# Substitutions in a minibinder against GlnQ

The target is the glutamine transport ATP-binding protein GlnQ, from the Terrabacteria group.

Target sequence: MIEIRGVTKEYGNGVLGLNDVNLTIRDGEFVAIIGPSGAGKSTLLRSINRLNDITGGDIMIDGQSITKASRRQLRAMRCSIGMIFQQFNLVGNSTVQKNVLSGRLGRYGTLKSLLGLFPESDYQLIDDALKTVGLADKAQTRSDQLSGGQQQRVAIARTRVQQARIVLADEPVASLDPVTSETILTDLKRMNQDDGTTVLISIHSVGFAKKYADRIIGMRRGTVVFDGTPAQLTDDMFRHIYEGDDAGKTGERS

Starting minibinder: MSEAERKLLEELIKALDSKGLKVKDWEDEENLWFNLESGSTVVVAHEYLAIYAQADIGGELSEEVVLEVDGKKVVAVIQFETEEDYEKFKRN

Structure prediction before any mutation:
Amino acid sequence: MIEIRGVTKEYGNGVLGLNDVNLTIRDGEFVAIIGPSGAGKSTLLRSINRLNDITGGDIMIDGQSITKASRRQLRAMRCSIGMIFQQFNLVGNSTVQKNVLSGRLGRYGTLKSLLGLFPESDYQLIDDALKTVGLADKAQTRSDQLSGGQQQRVAIARTRVQQARIVLADEPVASLDPVTSETILTDLKRMNQDDGTTVLISIHSVGFAKKYADRIIGMRRGTVVFDGTPAQLTDDMFRHIYEGDDAGKTGERS
Amino acid sequence: MSEAERKLLEELIKALDSKGLKVKDWEDEENLWFNLESGSTVVVAHEYLAIYAQADIGGELSEEVVLEVDGKKVVAVIQFETEEDYEKFKRN
């Protein structure tokens, strides 16, 4: 369970990336975050994994504060948190297999990991994960030789072999065509439904958010302005989240 | 612990000791932690973990080390708790 308690993120210029955000995400939810550019979607996702430091409030994961975690505690907590990045975050000159294997690093002592001493069951897990995302024949291919959609599926496979309880996906389909986007979102939904993985994903497309998510969080100017089911997201609520054309006023301060 | 693991551990300890960073004890749990005789700590991680997790390791006060164990190259990222220890390690 993820608890976001009065979370504020203020940047050095006084701009509030997040402003008193309060949310609870229960285990096994598939939650989509929508909103305009600069609404705080990426800031919130990155703050949950403590890739950004918040300036106020607290973030609890399974009753433990990630905000206050020591370096040792943070490393242990991150073993249960998978990240899917807009830019894939793969080692491009390494094979697909090696990139997916990196999801297992948190499970072993570092001496074994550095020596590549992984059990055969891990390689079977990698093979199965690659089969699930349709990349079984690419295990020995360099990751930089893949399309963007294929690289994102490698990142999903990595998260699946990690057996993360929570997956945070920051605009995972923003640069992909609609058909590839549906493949990626289907793979994420499969993890949620089959493994009970909690998924928190930022999406630009309201159509995709309504199709895949159990719950939609609408953000605007660093605040939560909608929290409900896809059916509860009316055209009026959608317009409120995005407020039509805000032309020429990007980054306006409150 | 395997013989290769022991050799790698010894090479890491030797690399630290050669720079005046004497290891008091160690533990290999969620990370490889060295407790120095000075009272500070050093963390060792796999390079892919620093990339994937965007973890604390591989950022400030970090150094990539290439070691050889049984004819194979091993790449590790070492993060220091203090700037003093980091500077000692970087010196020739």
């Amino acid at each position: 369970m993820i608890e976001i308690r009065g979370v504020t993120k203020e940047y050095g210029n006084g701009v509030l990336g997040l402003n008193d955000v309060n949310l609870t995400i229960r285990d096994g939810e598939f939650v989509a975050i929508i909103g305009p550019s600069g609404a705080g979607k990426s800031t919130l996702l990155r703050s949950i994994n403590r890739l950004n430091d918040i300036t106020g409030g607290d973030i609890m994961i399974d009753g433990q504060s990630i905000t206050k975690a020591s370096r040792r505690q943070l490393r242990a907590m991150r073993c249960s948190i998978g990240m899917i990045f807009q830019q894939f975050n793969l080692v491009g000159n390494s094979t697909v297999q090696k990139n997916v294997l990196s999801g297992r690093l948190g499970r072993y002592g570092t001496l074994k990991s550095l020596l590549g001493l992984f059990p055969e069951s891990d390689y079977q897990l990698i093979d199965d994960a690659l089969k699930t995302v349709g990349l079984a024949d690419k295990a020995q291919t360099r990751s930089d030789q893949l399309s963007g959609g294929q690289q994102q599926r490698v990142a999903i496979a990595r998260t699946r072999v990690q057996q993360a309880r929570i997956v945070l996906a920051d605009e995972p389909v923003a640069s992909l065509d609609p058909v590839t986007s549906e493949t990626i979102l289907t793979d994420l939904k499969r993890m949620n439904q089959d493994d009970g993985t909690t998924v928190l994903i930022s999406i630009h497309s309201v159509g995709f958010a309504k199709k895949y998510a159990d719950r939609i969080i609408g953000m605007r100017r660093g605040t939560v302005v909608f929290d409900g089911t896809p059916a509860q997201l009316t055209d009026d609520m959608f317009r409120h989240i995005y407020e039509g054309d805000d032309a020429g006023k990007t980054g306006e301060r409150s | 612990m395997s013989e290769a693991e022991r050799k790698l551990l010894e090479e890491l300890i030797k690399a630290l000791d050669s720079k005046g960073l004497k290891v008091k004890d160690w533990e290999d749990e969620e990370n490889l932690w060295f407790n120095l005789e000075s009272g500070s700590t050093v963390v060792v991680a796999h390079e892919y973990l620093a990339i994937y997790a965007q973890a604390d390791i591989g950022g400030e006060l970090s150094e990539e080390v290439v070691l050889e164990v049984d004819g194979k190259k091993v790449v590790a990222v070492i993060q220091f708790e203090t700037e003093e220890d980091y500077e000692k390690f970087k010196r020739n």

All structures and binding changes here are computational predictions, not experimental observations.

## 1. I51E

The first mutant replaces I51 in binder helix 2, whose backbone hydrogen-bonds to target N89. Predicted affinity rises, and I51E becomes the current lead. The glutamate forms a salt bridge with target R46, lies against F85 and hydrogen-bonds to N89. Charge pairing probably helps, although the whole binder also shifts, altering contacts elsewhere.

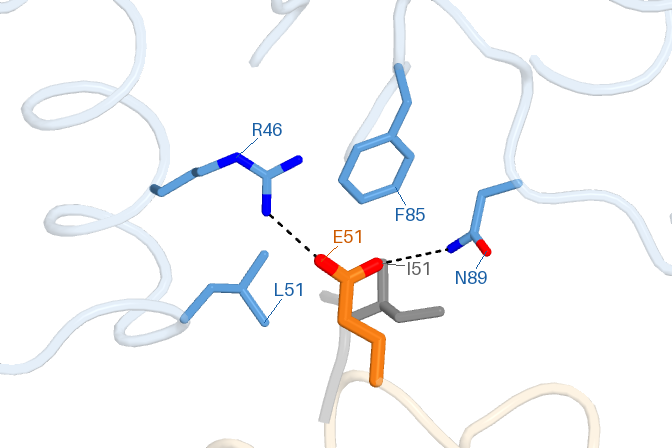
I51E near target R46, L51, F85 and N89, with the old binder superposed on the new pose (old side chain gray, new orange, target residues blue). The close-ups each come from a single predicted structure, whose polar contacts are dashed; the text counts only contacts that most of the models share.

## 2. E30Y

Binder loop residue E30 touches target R72 and hydrogen-bonds to R75 through its backbone. With tyrosine, predicted binding is essentially unchanged, so the lead stands. The ring meets target R75, R78 and G106, perhaps trading one set of contacts for an equivalent one.

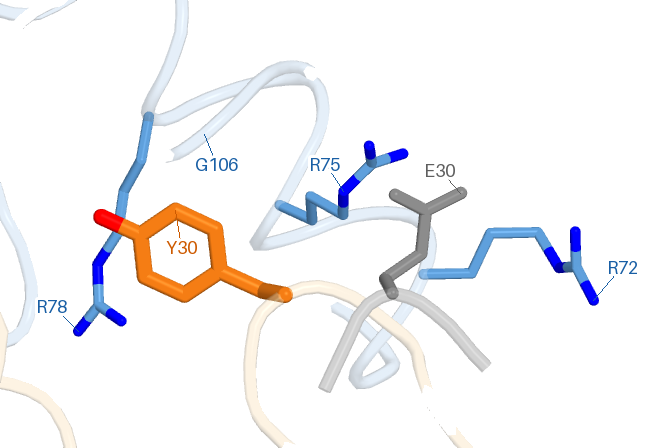
E30Y with target R72, R75, R78 and G106.

## 3. L9V

In binder helix 1, L9 rests against target L111. The valine mutant ranks lower and is dropped. Valine still reaches L111, so the contacts offer little explanation; a shorter, β-branched side chain may fit less snugly or suit the helix less well.

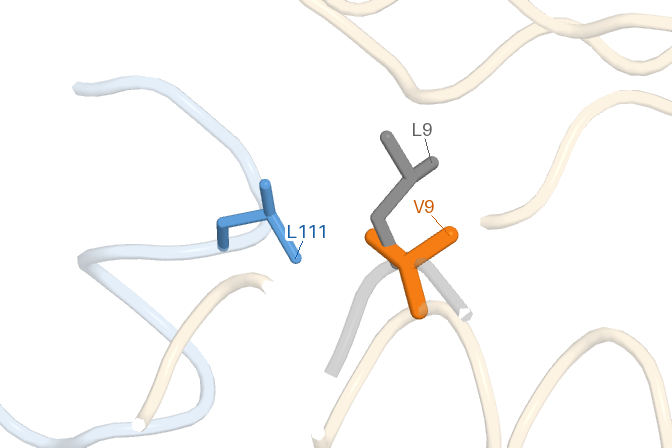
L9V beside target L111.

## 4. L49M

L49, in a binder loop, contacts target L105. Methionine is predicted to be tolerated, without displacing the lead. It keeps the same partner, suggesting that leucine's exact shape is unimportant here.

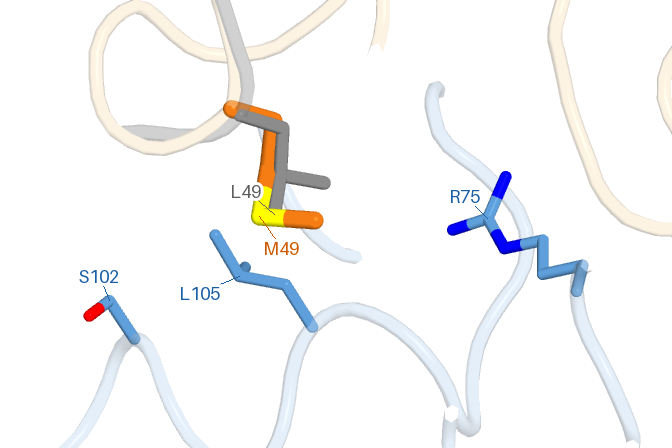
L49M with target R75, S102 and L105.

## 5. Y48Q

The neighbouring binder residue, Y48, spreads across target V91, S94, K98, N99, S102 and L105, hydrogen-bonding to S94. Glutamine ranks about level with the lead and is not kept. It covers a smaller patch, V91, N99 and S102, but a hydrogen bond to N99 may compensate.

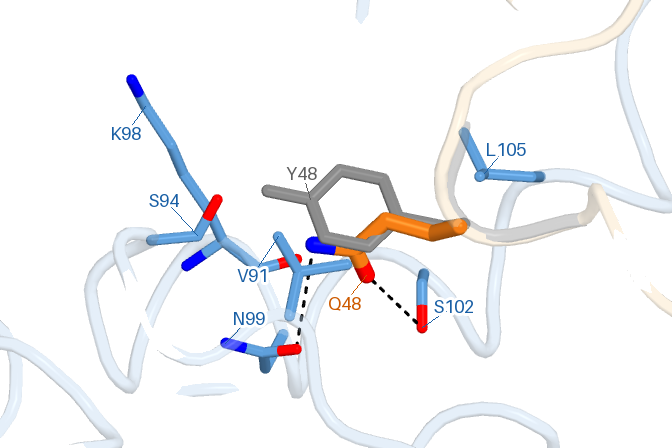
Y48Q among target V91, S94, K98, N99, S102 and L105.

## 6. D28I

On binder strand 1, D28 only grazes target T110 and L111 in the current lead. The isoleucine mutant is predicted to bind more weakly, so aspartate stays. Isoleucine hardly reaches L111, while binder L9 loses its contact there and the binder's E30 backbone swaps its hydrogen bond from target R75 to T110. The cost may lie in this local rearrangement.

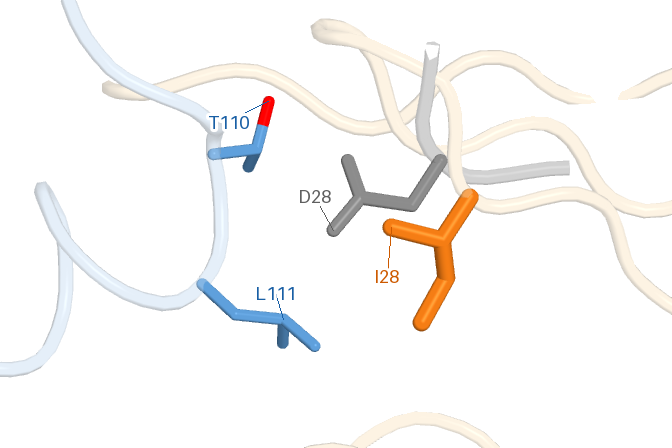
D28I beside target T110 and L111.

## 7. V44I

V44, on binder strand 3, makes only glancing contact with target T110. Predicted affinity holds steady with isoleucine, and the lead is retained. The larger side chain brushes target L114 as well, apparently too lightly to matter.

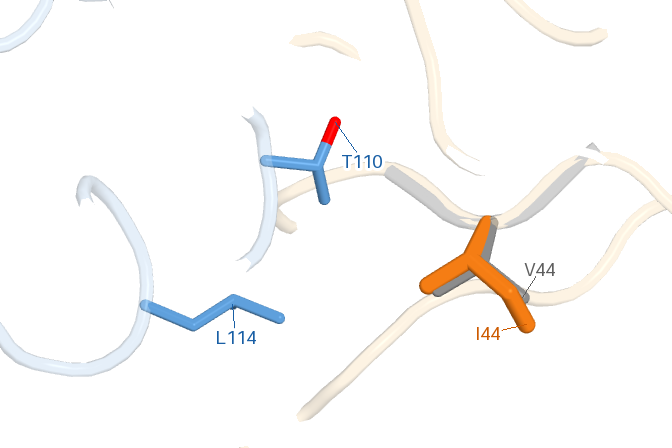
V44I near target T110 and L114.

## 8. L49A

This substitution trims binder L49, which leans on target L105. It is predicted to be tolerated, though it is not carried forward. Alanine has no persistent target contact, but binder H46 gains hydrogen bonds to target S113 and the L114 backbone, and binder E27 pairs with target R71. Either the leucine contributes little or these gains offset its loss.

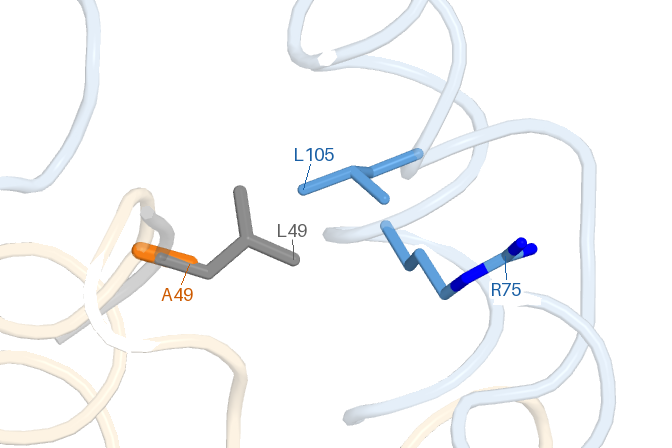
L49A with target R75 and L105.

## 9. E30L

Leucine now replaces binder E30, with its contact to target R72 and backbone hydrogen bond to R75. The mutant ranks about the same, leaving the lead in place. Leucine lies along R75, and its backbone bonds to target T110. Together with E30Y, this suggests that the position does not depend on charge.

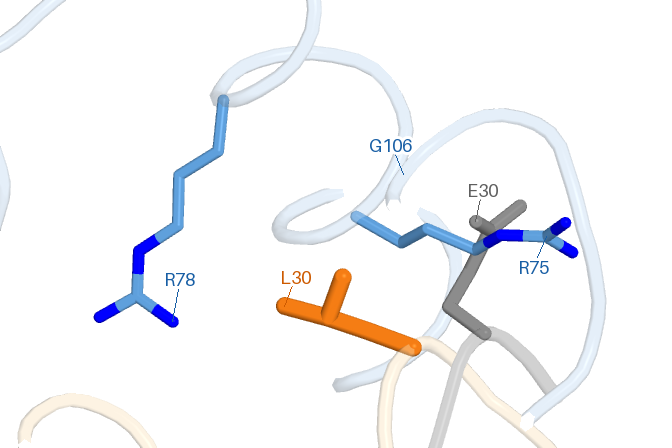
E30L near target R75, R78 and G106, with the old binder superposed on the new pose.

## 10. E51R

This substitution reverses the charge of binder E51, which pairs with target R46, touches F85 and hydrogen-bonds to N89. Predicted affinity falls, and glutamate stays. Arginine contacts target L51 and F85 but brings a positive charge close to R46. Repulsion in place of a salt bridge is the likely cause, consistent with glutamate also outranking neutral isoleucine.

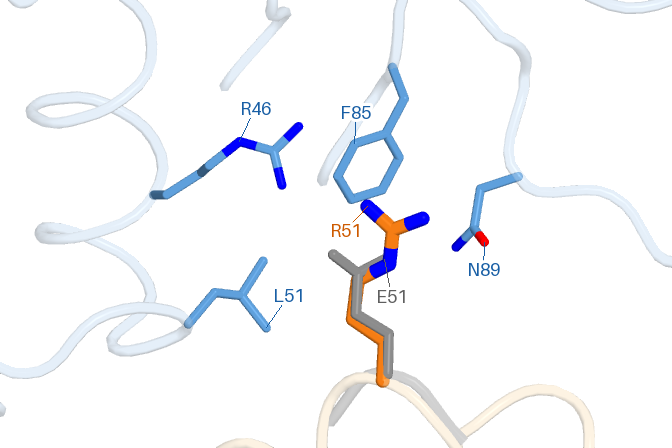
E51R with target R46, L51, F85 and N89.

## 11. N31Y

Binder loop residue N31 hydrogen-bonds to target R75. With tyrosine, the design is predicted to bind much more tightly, and N31Y joins I51E in the current lead. Y31 bonds to target T110 through its backbone, which hardly explains so large a gain. Nearby, binder E27 gains salt bridges to target R71 and R72, and binder D28 meets target G109, while binder E30 gives up its R72 contact and R75 hydrogen bond. Tyrosine may act indirectly, by settling the loop into a better arrangement.

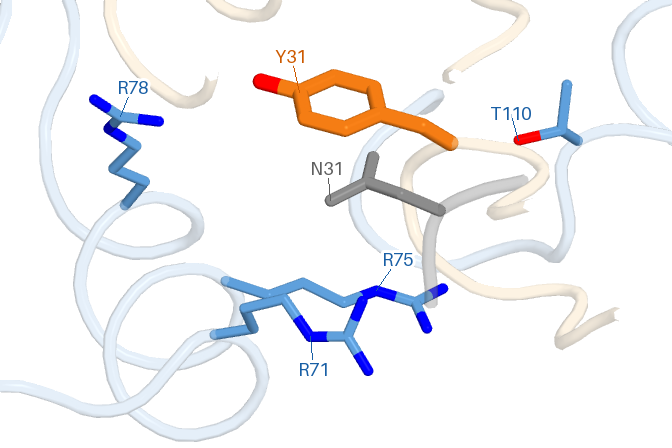
N31Y with target R71, R75, R78 and T110.

## 12. Y52D

In the current lead, Y52 of helix 2 hydrogen-bonds to target N49 and sits against L51 and R78. Predicted binding is sharply reduced by aspartate, and the mutant is discarded. D52 makes no lasting target contact; binder E51 also loses its salt bridge, and binder A55 parts from target L51. The large ring probably helps seat this whole stretch of helix.

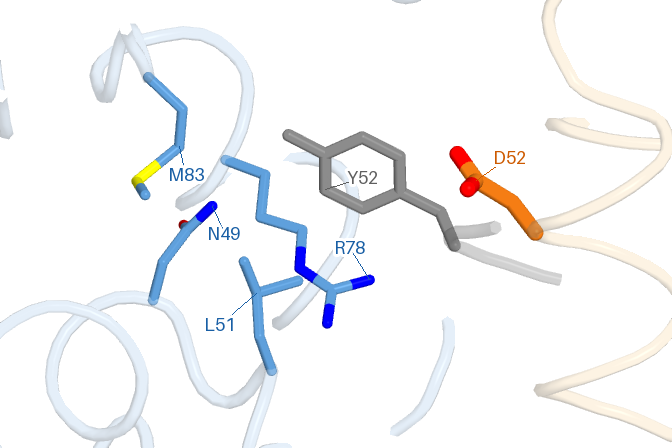
Y52D with target N49, L51, R78 and M83.

## 13. A4L

A4, in binder helix 1, only just reaches target L115. Leucine is predicted to be advantageous and is added to the lead. It makes fuller contact with L115, and binder A76 meets target L114. The longer side chain plausibly buries more of this hydrophobic patch.

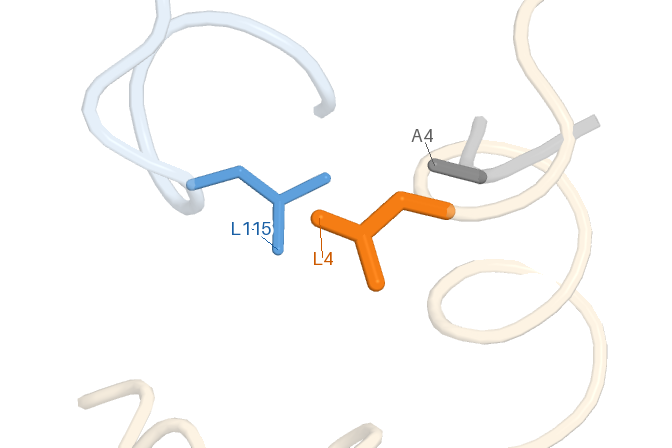
A4L beside target L115.

## 14. D56H

D56, in binder helix 2, forms a salt bridge with target R78. Histidine is predicted to be severely damaging, so the lead keeps aspartate. The ring touches target L74 instead, but a largely neutral histidine presumably cannot replace the lost ion pair.

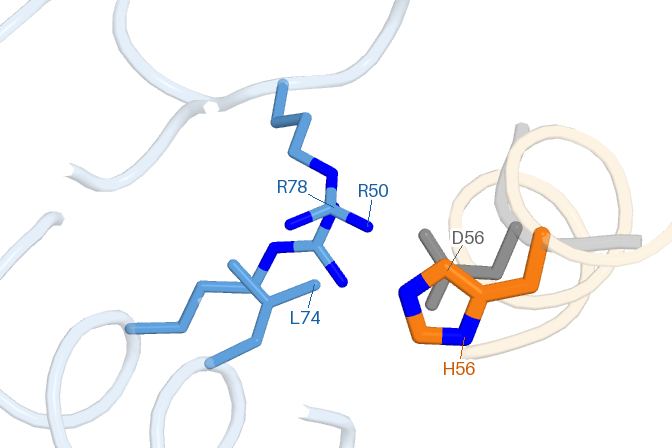
D56H with target R50, L74 and R78.

## 15. L49Q

Here a polar side chain replaces binder L49 against target L105. Predicted binding is effectively unchanged, and the lead remains. Glutamine still touches L105; with methionine and alanine also accepted, the position appears permissive in both size and polarity.

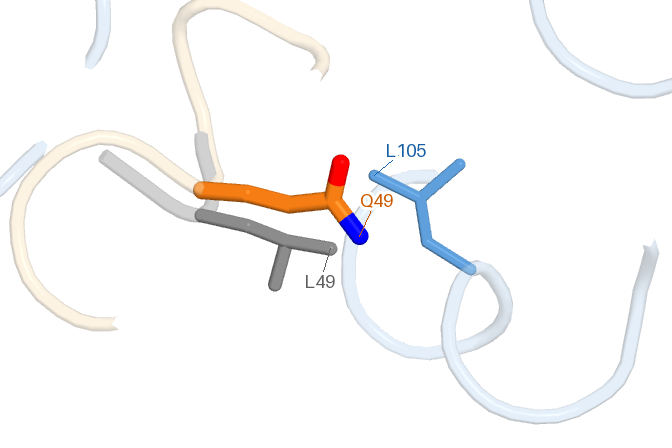
L49Q beside target L105.

## What GlnQ wants from a binder

The best design carries A4L, N31Y and I51E, and ranks far higher than the starting minibinder.

Final sequence: MSELERKLLEELIKALDSKGLKVKDWEDEEYLWFNLESGSTVVVAHEYLAEYAQADIGGELSEEVVLEVDGKKVVAVIQFETEEDYEKFKRN

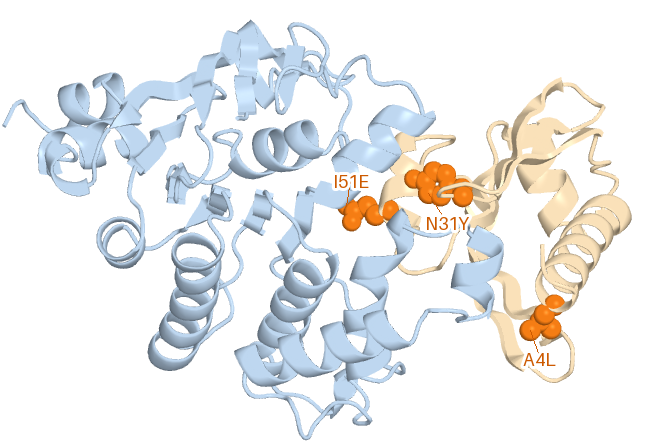
The final complex, with the target pale blue, the binder pale orange and the substituted side chains as orange spheres.

The predictions favor acidic side chains facing the target's arginines, most clearly binder E51 against R46 and D56 against R78, with tyrosine at binder position 52 between them. They also favor leucines at binder positions 4 and 9, against target L115 and L111 respectively. Near target T110, they prefer binder D28 and Y31, probably for the local conformation these support.

Binder positions 30, 44, 48 and 49 accept the alternatives tried without clear gain, even where contacts look extensive. The changes to avoid, on these predictions, are positive charge at 51, loss of the acid at 56, a short acid in place of the ring at 52, valine at 9 and isoleucine at 28.